# A minibinder on the helices and strands of a Dabb family protein

The binder covered a surface where helices of the target lie against its β-strands. The strands offered mostly nonpolar side chains, and the helices a mixture of nonpolar, polar and charged ones. The target was a Dabb family protein from Acidobacteriota, possibly a single domain of it, and the binder was a 71-residue miniprotein.

Target sequence: MIRHIVLFKFNSNVTEAERAAVVAGFKAMPAAIAEIRDLEAGLNVVASPRAYDLALIVTFANRQDLERYVTHPAHLPAAQRGIDACAHIVSVDYETMH

Starting binder sequence: MVEVEARSVEEAREKLEEYPRIVRRYEIYGERESEDGYEIVIRDEDGNEIELYVEGASGEDVRKLLLLYLI

Backbone model:
């Protein structure tokens, strides 16, 4: 399986309501994107100098399903909302047995 | 090398739908601002390259477009 992890740091002017809307946008994707095997999105609850604000964790069966996900029509609006709200975005993709 | 020319960010997005492997994971290999638009070269882990030119776009517009595929 492929695990896709994205960490986001929000712009300083982004409200709690706007942050929740970004999370809700990601959580709505599995209903429209069959390639998603599992999805978790959550806001950080531990303050630290190195903490990011939001994690998106998505699991795919293989690399091909990940490739279909990134161009899927239901992905783009959710991804755009995240990009517009965030100052920094980093990611990692790795193979896993689970 | 694939050359993609677009007259807008929306047209670029439509054309990039044909290259899901390259846009999914890439490094920026070169960028250039011109009077008429913005050019960016991206390269995947296998050495496949897209040279993308977007007329009327800023560097910010093009980088935000490409970032969509990494989310």

All structures and binding effects described here came from computation, and none was measured.

In the starting model, the binder's first helix lay along target L66, E67, V70 and L76, while its second helix met target T71, L76, A79 and I83. The binder's C-terminal residue, I71, sat among target F8, F26, A79, I83 and I89. Each round altered the current lead, the best design up to that point, and was judged against it. Substitutions always refer to the binder.

## The C-terminal pocket and the charged edge

In round 1, E45Q with I71L was computed to be unfavorable, and the starting design remained the lead. Binder E45, in a loop, had formed a salt bridge with target R63, which neutral glutamine cannot do. Binder I71 had packed into the nonpolar pocket while its backbone hydrogen-bonded to target H4 and Y69. Leucine has the same volume but branches farther from the backbone. The variant could not be placed reliably on the target, and either change might have been responsible.

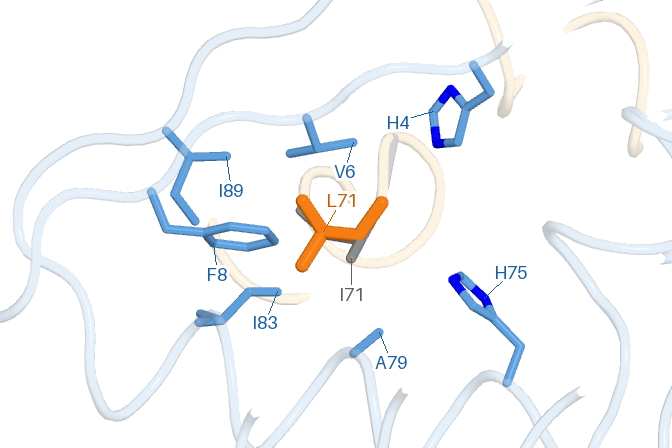
I71L is shown near target H4, V6, F8, H75, A79, I83 and I89, with the old side chain gray, the new one orange and the target's residues blue. These views use one predicted model apiece and draw its polar contacts as dashes; the text goes by what most predictions agree on, which may be fewer bonds.

Round 2 made R21S alone, which was predicted to be helpful and gave a new lead. In the first helix, binder R21 had packed against target E67 and formed a salt bridge with it, whereas serine only grazed that residue. Binder Y69 also lost its packing against target T71. These losses did not explain the gain, although an exposed salt bridge can be worth little once the costs of shedding water and ordering a long side chain are paid.

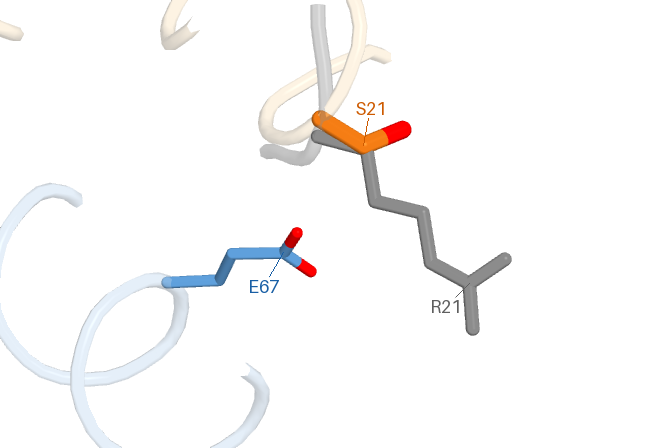
R21S is shown beside target E67.

Round 3 combined R25F, E45I, L68N and L70F, and the result was inferior by the score, so it was dropped. R25F removed a positive charge close to target R63, but E45I removed the salt bridge to that same arginine. L68N put a polar amide where leucine had packed against target L76, A79 and I83, and L70F enlarged a residue that had only brushed target H4, V6 and S91. No dependable bound arrangement emerged, and the four effects could not be separated.

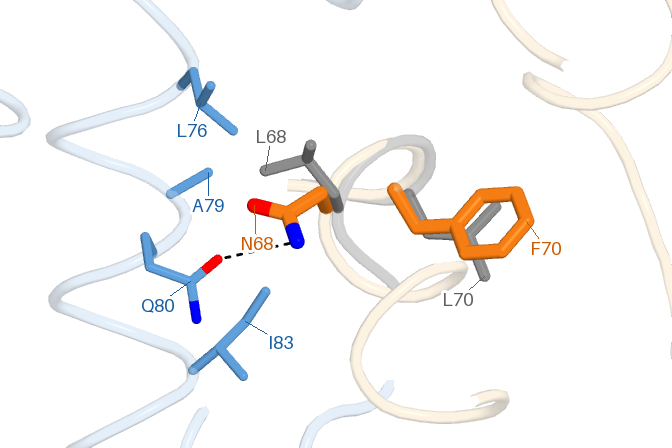
L68N and L70F are shown with target L76, A79, Q80 and I83.

The round 4 variant, carrying P20V and I71V, was expected to be a stronger binder and became the current lead. Binder P20 had by then only skimmed target E67 and T71, and valine packed against both. Replacing proline also restores a backbone NH, which may have suited the first helix. At the C terminus, valine kept all of isoleucine's pocket contacts and both backbone hydrogen bonds with one carbon fewer.

Elsewhere, binder E17 gained packing against target T71, binder L68 reached target Q80, and binder K64 formed a salt bridge with target D84. This suggested that the whole binder had settled more closely, though neither substitution could be credited alone.

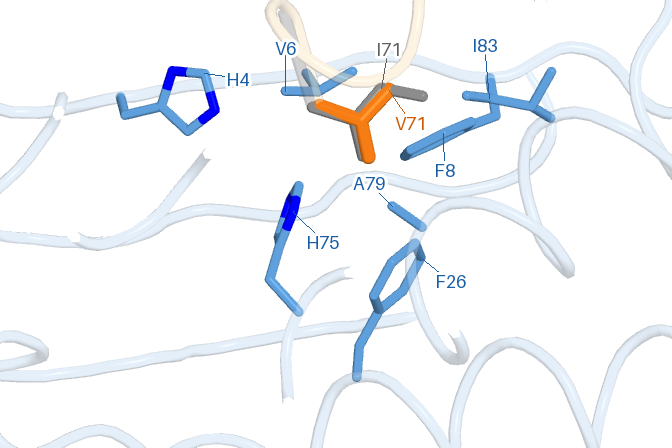
I71V is shown among target H4, V6, F8, F26, H75, A79 and I83.

## The second helix and its surroundings

Round 5 paired L68D with Y69L, a combination predicted to be very harmful and therefore discarded. Binder L68 had rested on target L76, A79, Q80 and I83, while binder Y69 had made only marginal contact with target V70 and T71. The variant's position on the target was uncertain. Aspartate was the likelier culprit, since it would have pressed a charge against a largely nonpolar patch, but it was not tested alone.

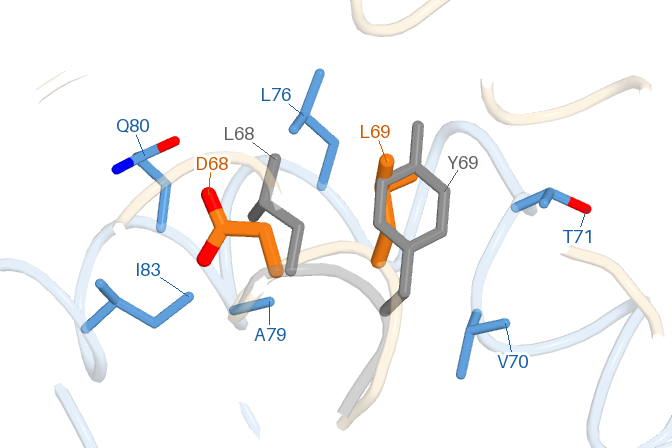
L68D and Y69L are shown with target V70, T71, L76, A79, Q80 and I83, the variant laid onto the earlier design's pose.

In round 6, R13A, S21V, Y69F and V71W together were computed to be strongly unfavorable, and the lead stood. R13A removed most of a side chain that had packed on target L76. S21V and Y69F altered residues that had been only lightly engaged, with target E67 and with target V70 and T71 respectively. V71W asked a pocket holding valine to accept the largest side chain of all. Crowding there was plausible, but the model offered no trustworthy complex in which to check it.

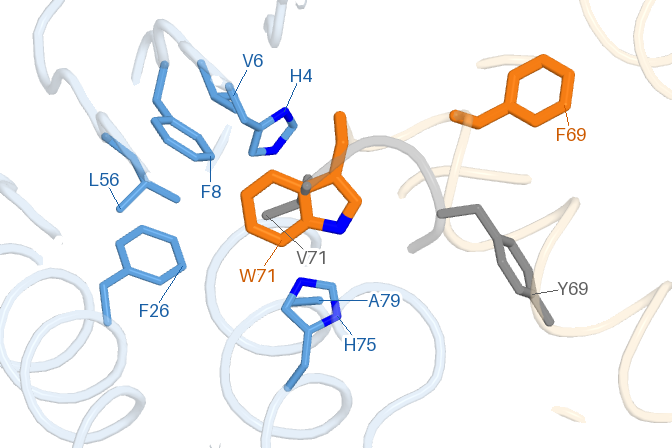
V71W and Y69F are shown with target H4, V6, F8, F26, L56, H75 and A79.

S58T, in round 7, was predicted to be harmless but brought no real gain, so it was not kept. Neither serine nor threonine at this binder loop position made lasting contact with the target, which fitted the unchanged outcome.

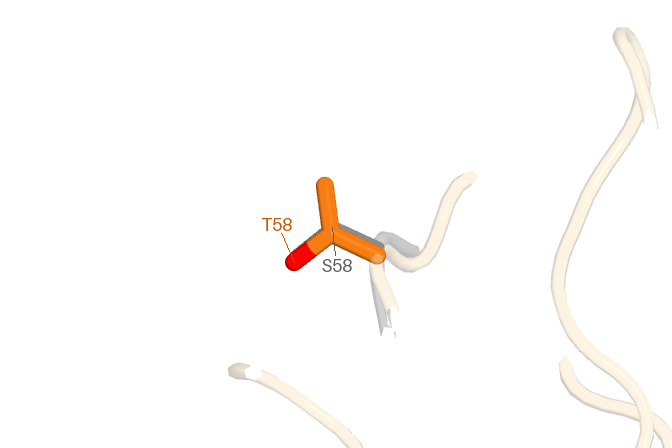
S58T is shown with no target residue close enough to be drawn.

Round 8 introduced R13M, V20N, L67H and L68F, and this variant was expected to be a much weaker binder. All four positions had packed against the target: binder R13 on target L76, binder V20 on target E67 and T71, binder L67 on target I83, and binder L68 on the patch around target A79. Asparagine and histidine added polarity, while phenylalanine added rigid bulk. With no reliable pose to inspect, no single cause could be assigned, and the set was dropped.

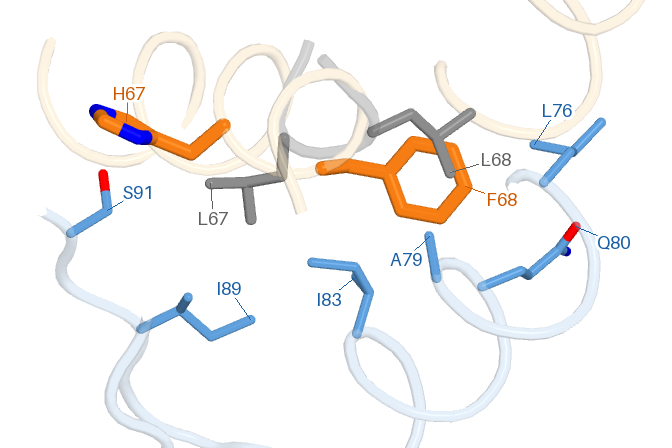
L68F and L67H are shown with target L76, A79, Q80, I83, I89 and S91.

Round 9 tried Y69F by itself, and it was superior by the score, becoming the current lead. Tyrosine had just skirted target V70 and T71, whereas phenylalanine packed against target T71. Losing the hydroxyl may have let the ring approach without stripping water from a polar group. The same substitution had been part of round 6, showing that a poor combination can conceal a useful member.

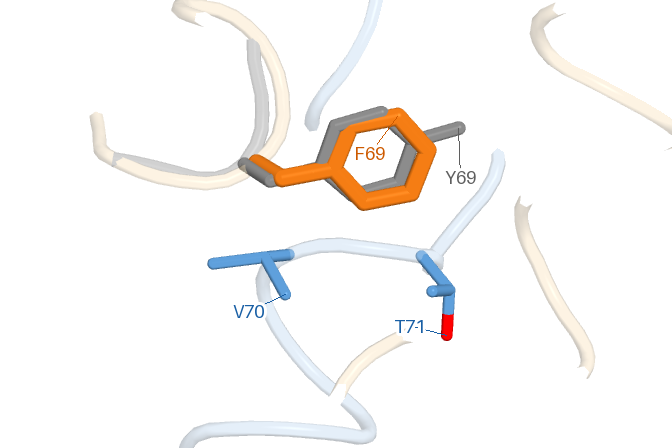
Y69F is shown beside target V70 and T71.

## The first helix and the supporting scaffold

In round 10, S34A was computed to be roughly neutral and was not carried forward. The position lay in the binder's second strand, where neither side chain engaged the target steadily.

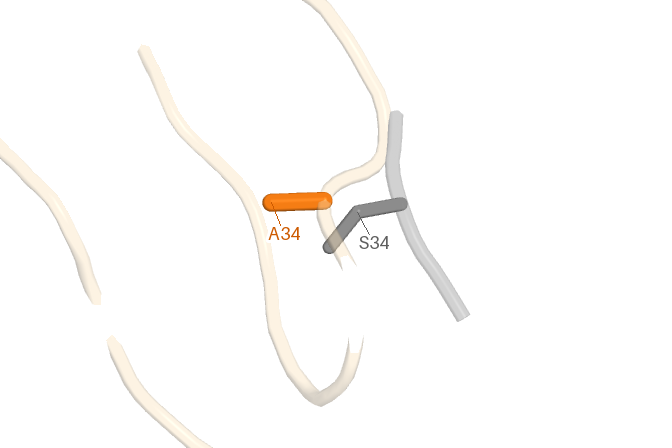
S34A is shown with no target residue near enough to appear.

Round 11 brought together E17K, R24M, E35G and S58T, which were computed to be favorable and all entered the lead. Binder K17 kept glutamate's packing on target T71 and added a hydrogen bond to that residue's backbone, as lysine's amino group can with a carbonyl. Binder R24 had packed on target L66 and formed a salt bridge with target D93. Methionine gave up the bridge but packed on target L66, E67 and V70, a stretch that plausibly suited a flexible nonpolar chain.

The two loop substitutions made no steady target contact, and S58T had been neutral alone. The first-helix changes were thus the likelier source of the gain, though neither was isolated. The gain came even as binder R25 sat close to the like charge of target R63.

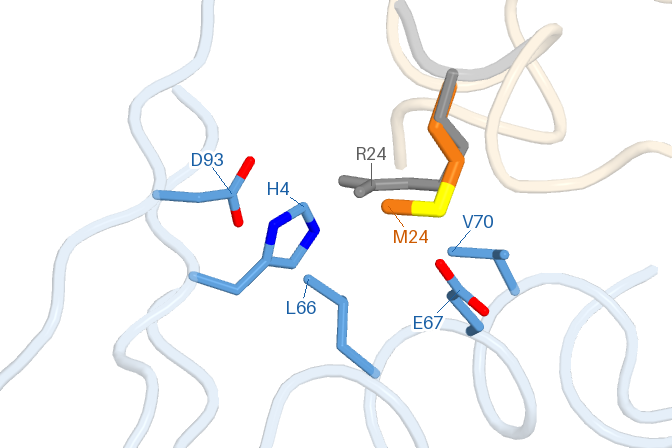
R24M is shown with target H4, L66, E67, V70 and D93.

The round 12 pair, K64T and V71Y, was far inferior by the score and was set aside. Binder K64 had packed on target I83 and paired with target D84, but threonine lost the salt bridge and scarcely reached target Q80 and I83. Tyrosine at the C terminus kept the backbone hydrogen bonds and added a hydrogen bond to target H75. It packed on target V6, I83 and I89, yet lost target F8, F26 and A79. The ring apparently could not sit where valine had, and the extra hydrogen bond did not make up for the combined losses.

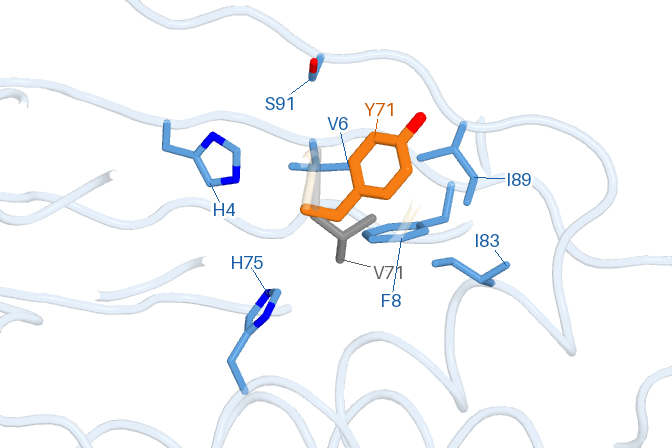
V71Y is shown with target H4, V6, F8, H75, I83, I89 and S91.

Round 13 combined Y26S and E33P, which were predicted to be helpful and were both kept. Binder position 26 lay in a loop and position 33 in the second strand, and neither held a target contact before or after. An effect on the binder's own fold was possible, but the interface offered no explanation.

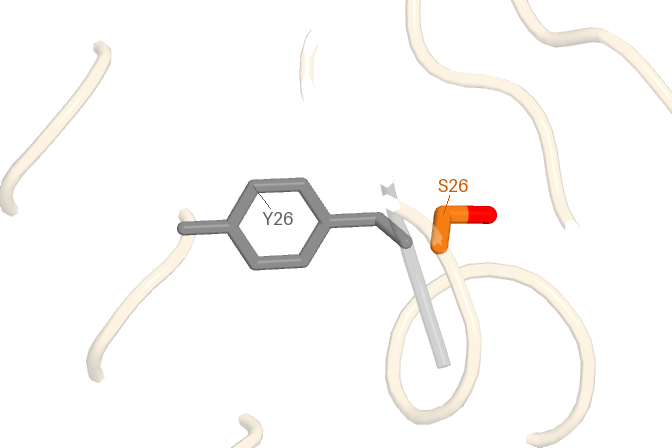
Y26S is shown with no target residue within drawing range.

## The pocket and the surface around target E67

With V20N and V71L, the round 14 variant was expected to be a far weaker binder, leaving the lead unchanged. Binder N20 hydrogen-bonded to the backbone of target E67 and still packed on target T71, but lost valine's packing on target E67. Binder L71 kept the backbone hydrogen bonds and most pocket contacts, but no longer packed on target F26. Binder F69 regained packing on target T71, which had lapsed in the lead. The lost packing seemed to outweigh the new contacts.

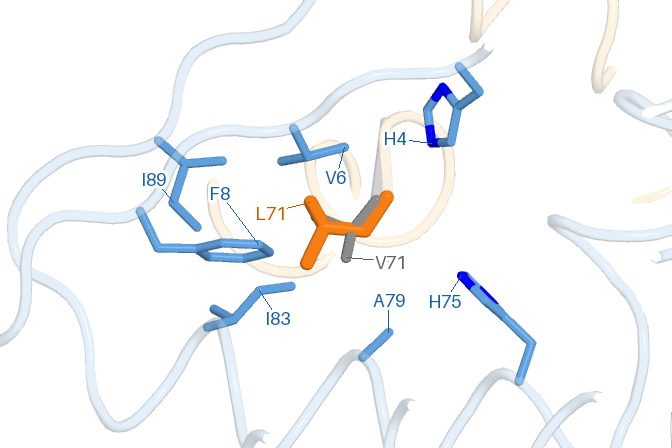
V71L is shown among target H4, V6, F8, H75, A79, I83 and I89.

S34E with D61Q, in round 15, came out about level by the score and was not adopted. One added a negative charge to the binder's second strand and the other removed one from its second helix, both at positions without steady target contact.

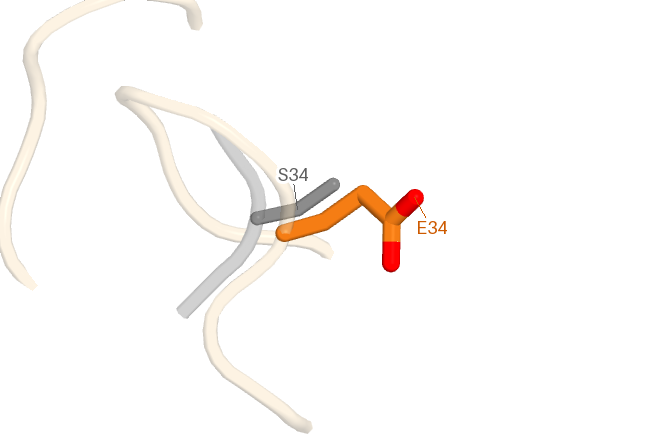
S34E is shown with no target residue close enough to be included.

In round 16, S21K with V71L was predicted to be harmful and was rejected. Binder S21 had only brushed target R63 and E67, while lysine packed on target E67 and restored a salt bridge there. Binder R25 was also no longer close to target R63. Despite these apparent electrostatic gains, leucine again missed target F26. Either substitution could have carried the cost, since a long cation at binder position 21 had also fared worse than serine in round 2.

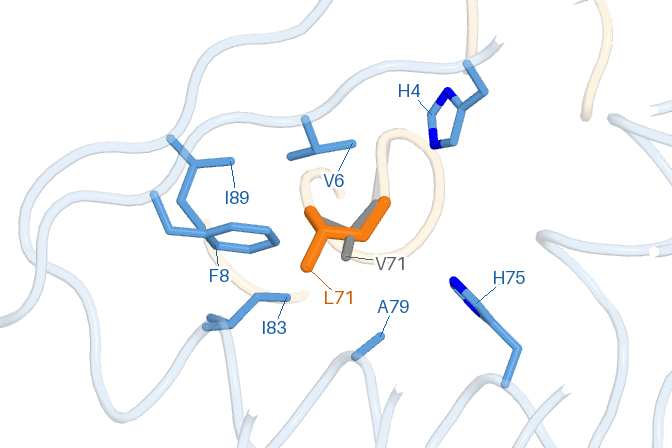
V71L is shown in this variant with target H4, V6, F8, H75, A79, I83 and I89.

Round 17 made V20T, K64N, L68A and V71Y, a set computed to be highly unfavorable and not kept. Threonine added polarity where binder V20 had met target E67 and T71, and asparagine removed the charge that had paired with target D84. Alanine cut back the side chain covering target L76, A79, Q80 and I83, while tyrosine again brought a large ring to the pocket. The binder could not be positioned with confidence, so these remained possible causes only.

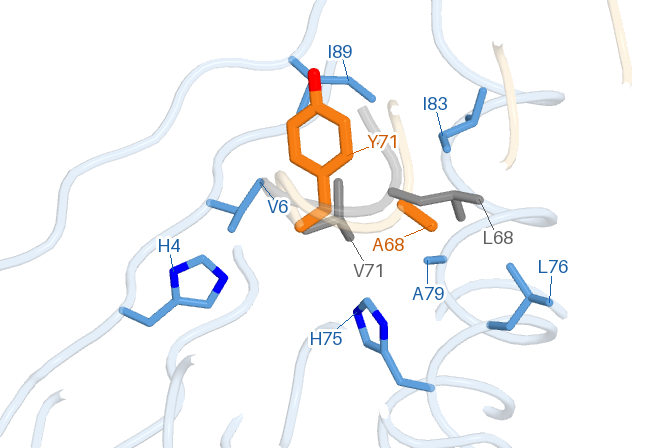
V71Y and L68A are shown with target H4, V6, H75, L76, A79, I83 and I89.

## What the target wants from a binder

The best design was the lead from round 13, far superior to the start by the score and with a confidently predicted interface. It carried E17K, P20V, R21S, R24M, Y26S, E33P, E35G, S58T, Y69F and I71V.

Its sequence: MVEVEARSVEEAREKLKEYVSIVMRSEIYGERPSGDGYEIVIRDEDGNEIELYVEGATGEDVRKLLLLFLV

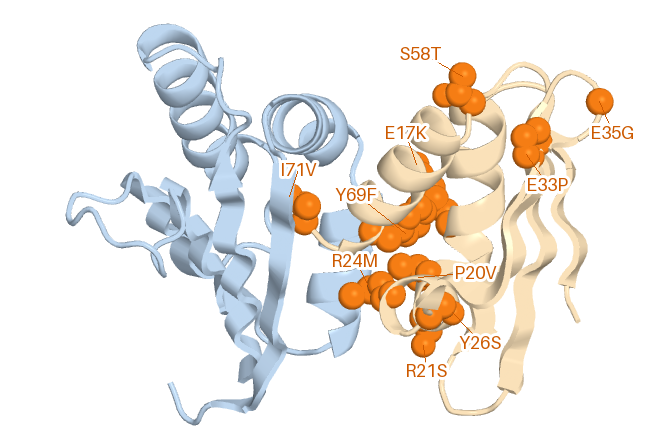
The whole final complex is shown with the target pale blue, the binder pale orange and the side chains that differ from the start as orange spheres.

The predictions favored a compact, β-branched residue at binder position 71, where valine packed on target F8, F26, A79, I83 and I89 and its backbone hydrogen-bonded to target H4 and Y69. Every variant with leucine, tyrosine or tryptophan there fared worse, though each carried other substitutions too. On the second helix, the favored designs kept leucines at positions 67 and 68 against the patch around target I83, with lysine at 64 to pair with target D84. Phenylalanine was preferred to tyrosine at 69, although its contact did not persist.

On the first helix, the predictions favored nonpolar valine at 20 and methionine at 24 along target L66 to T71, and a small serine at 21. Long side chains at binder positions 13 and 17 packed on target L76 and T71 respectively. The changes to avoid, by the same predictions, were bulk in the pocket, polar or shortened side chains on the nonpolar patches, and the sacrifice of close packing for an extra hydrogen bond or salt bridge.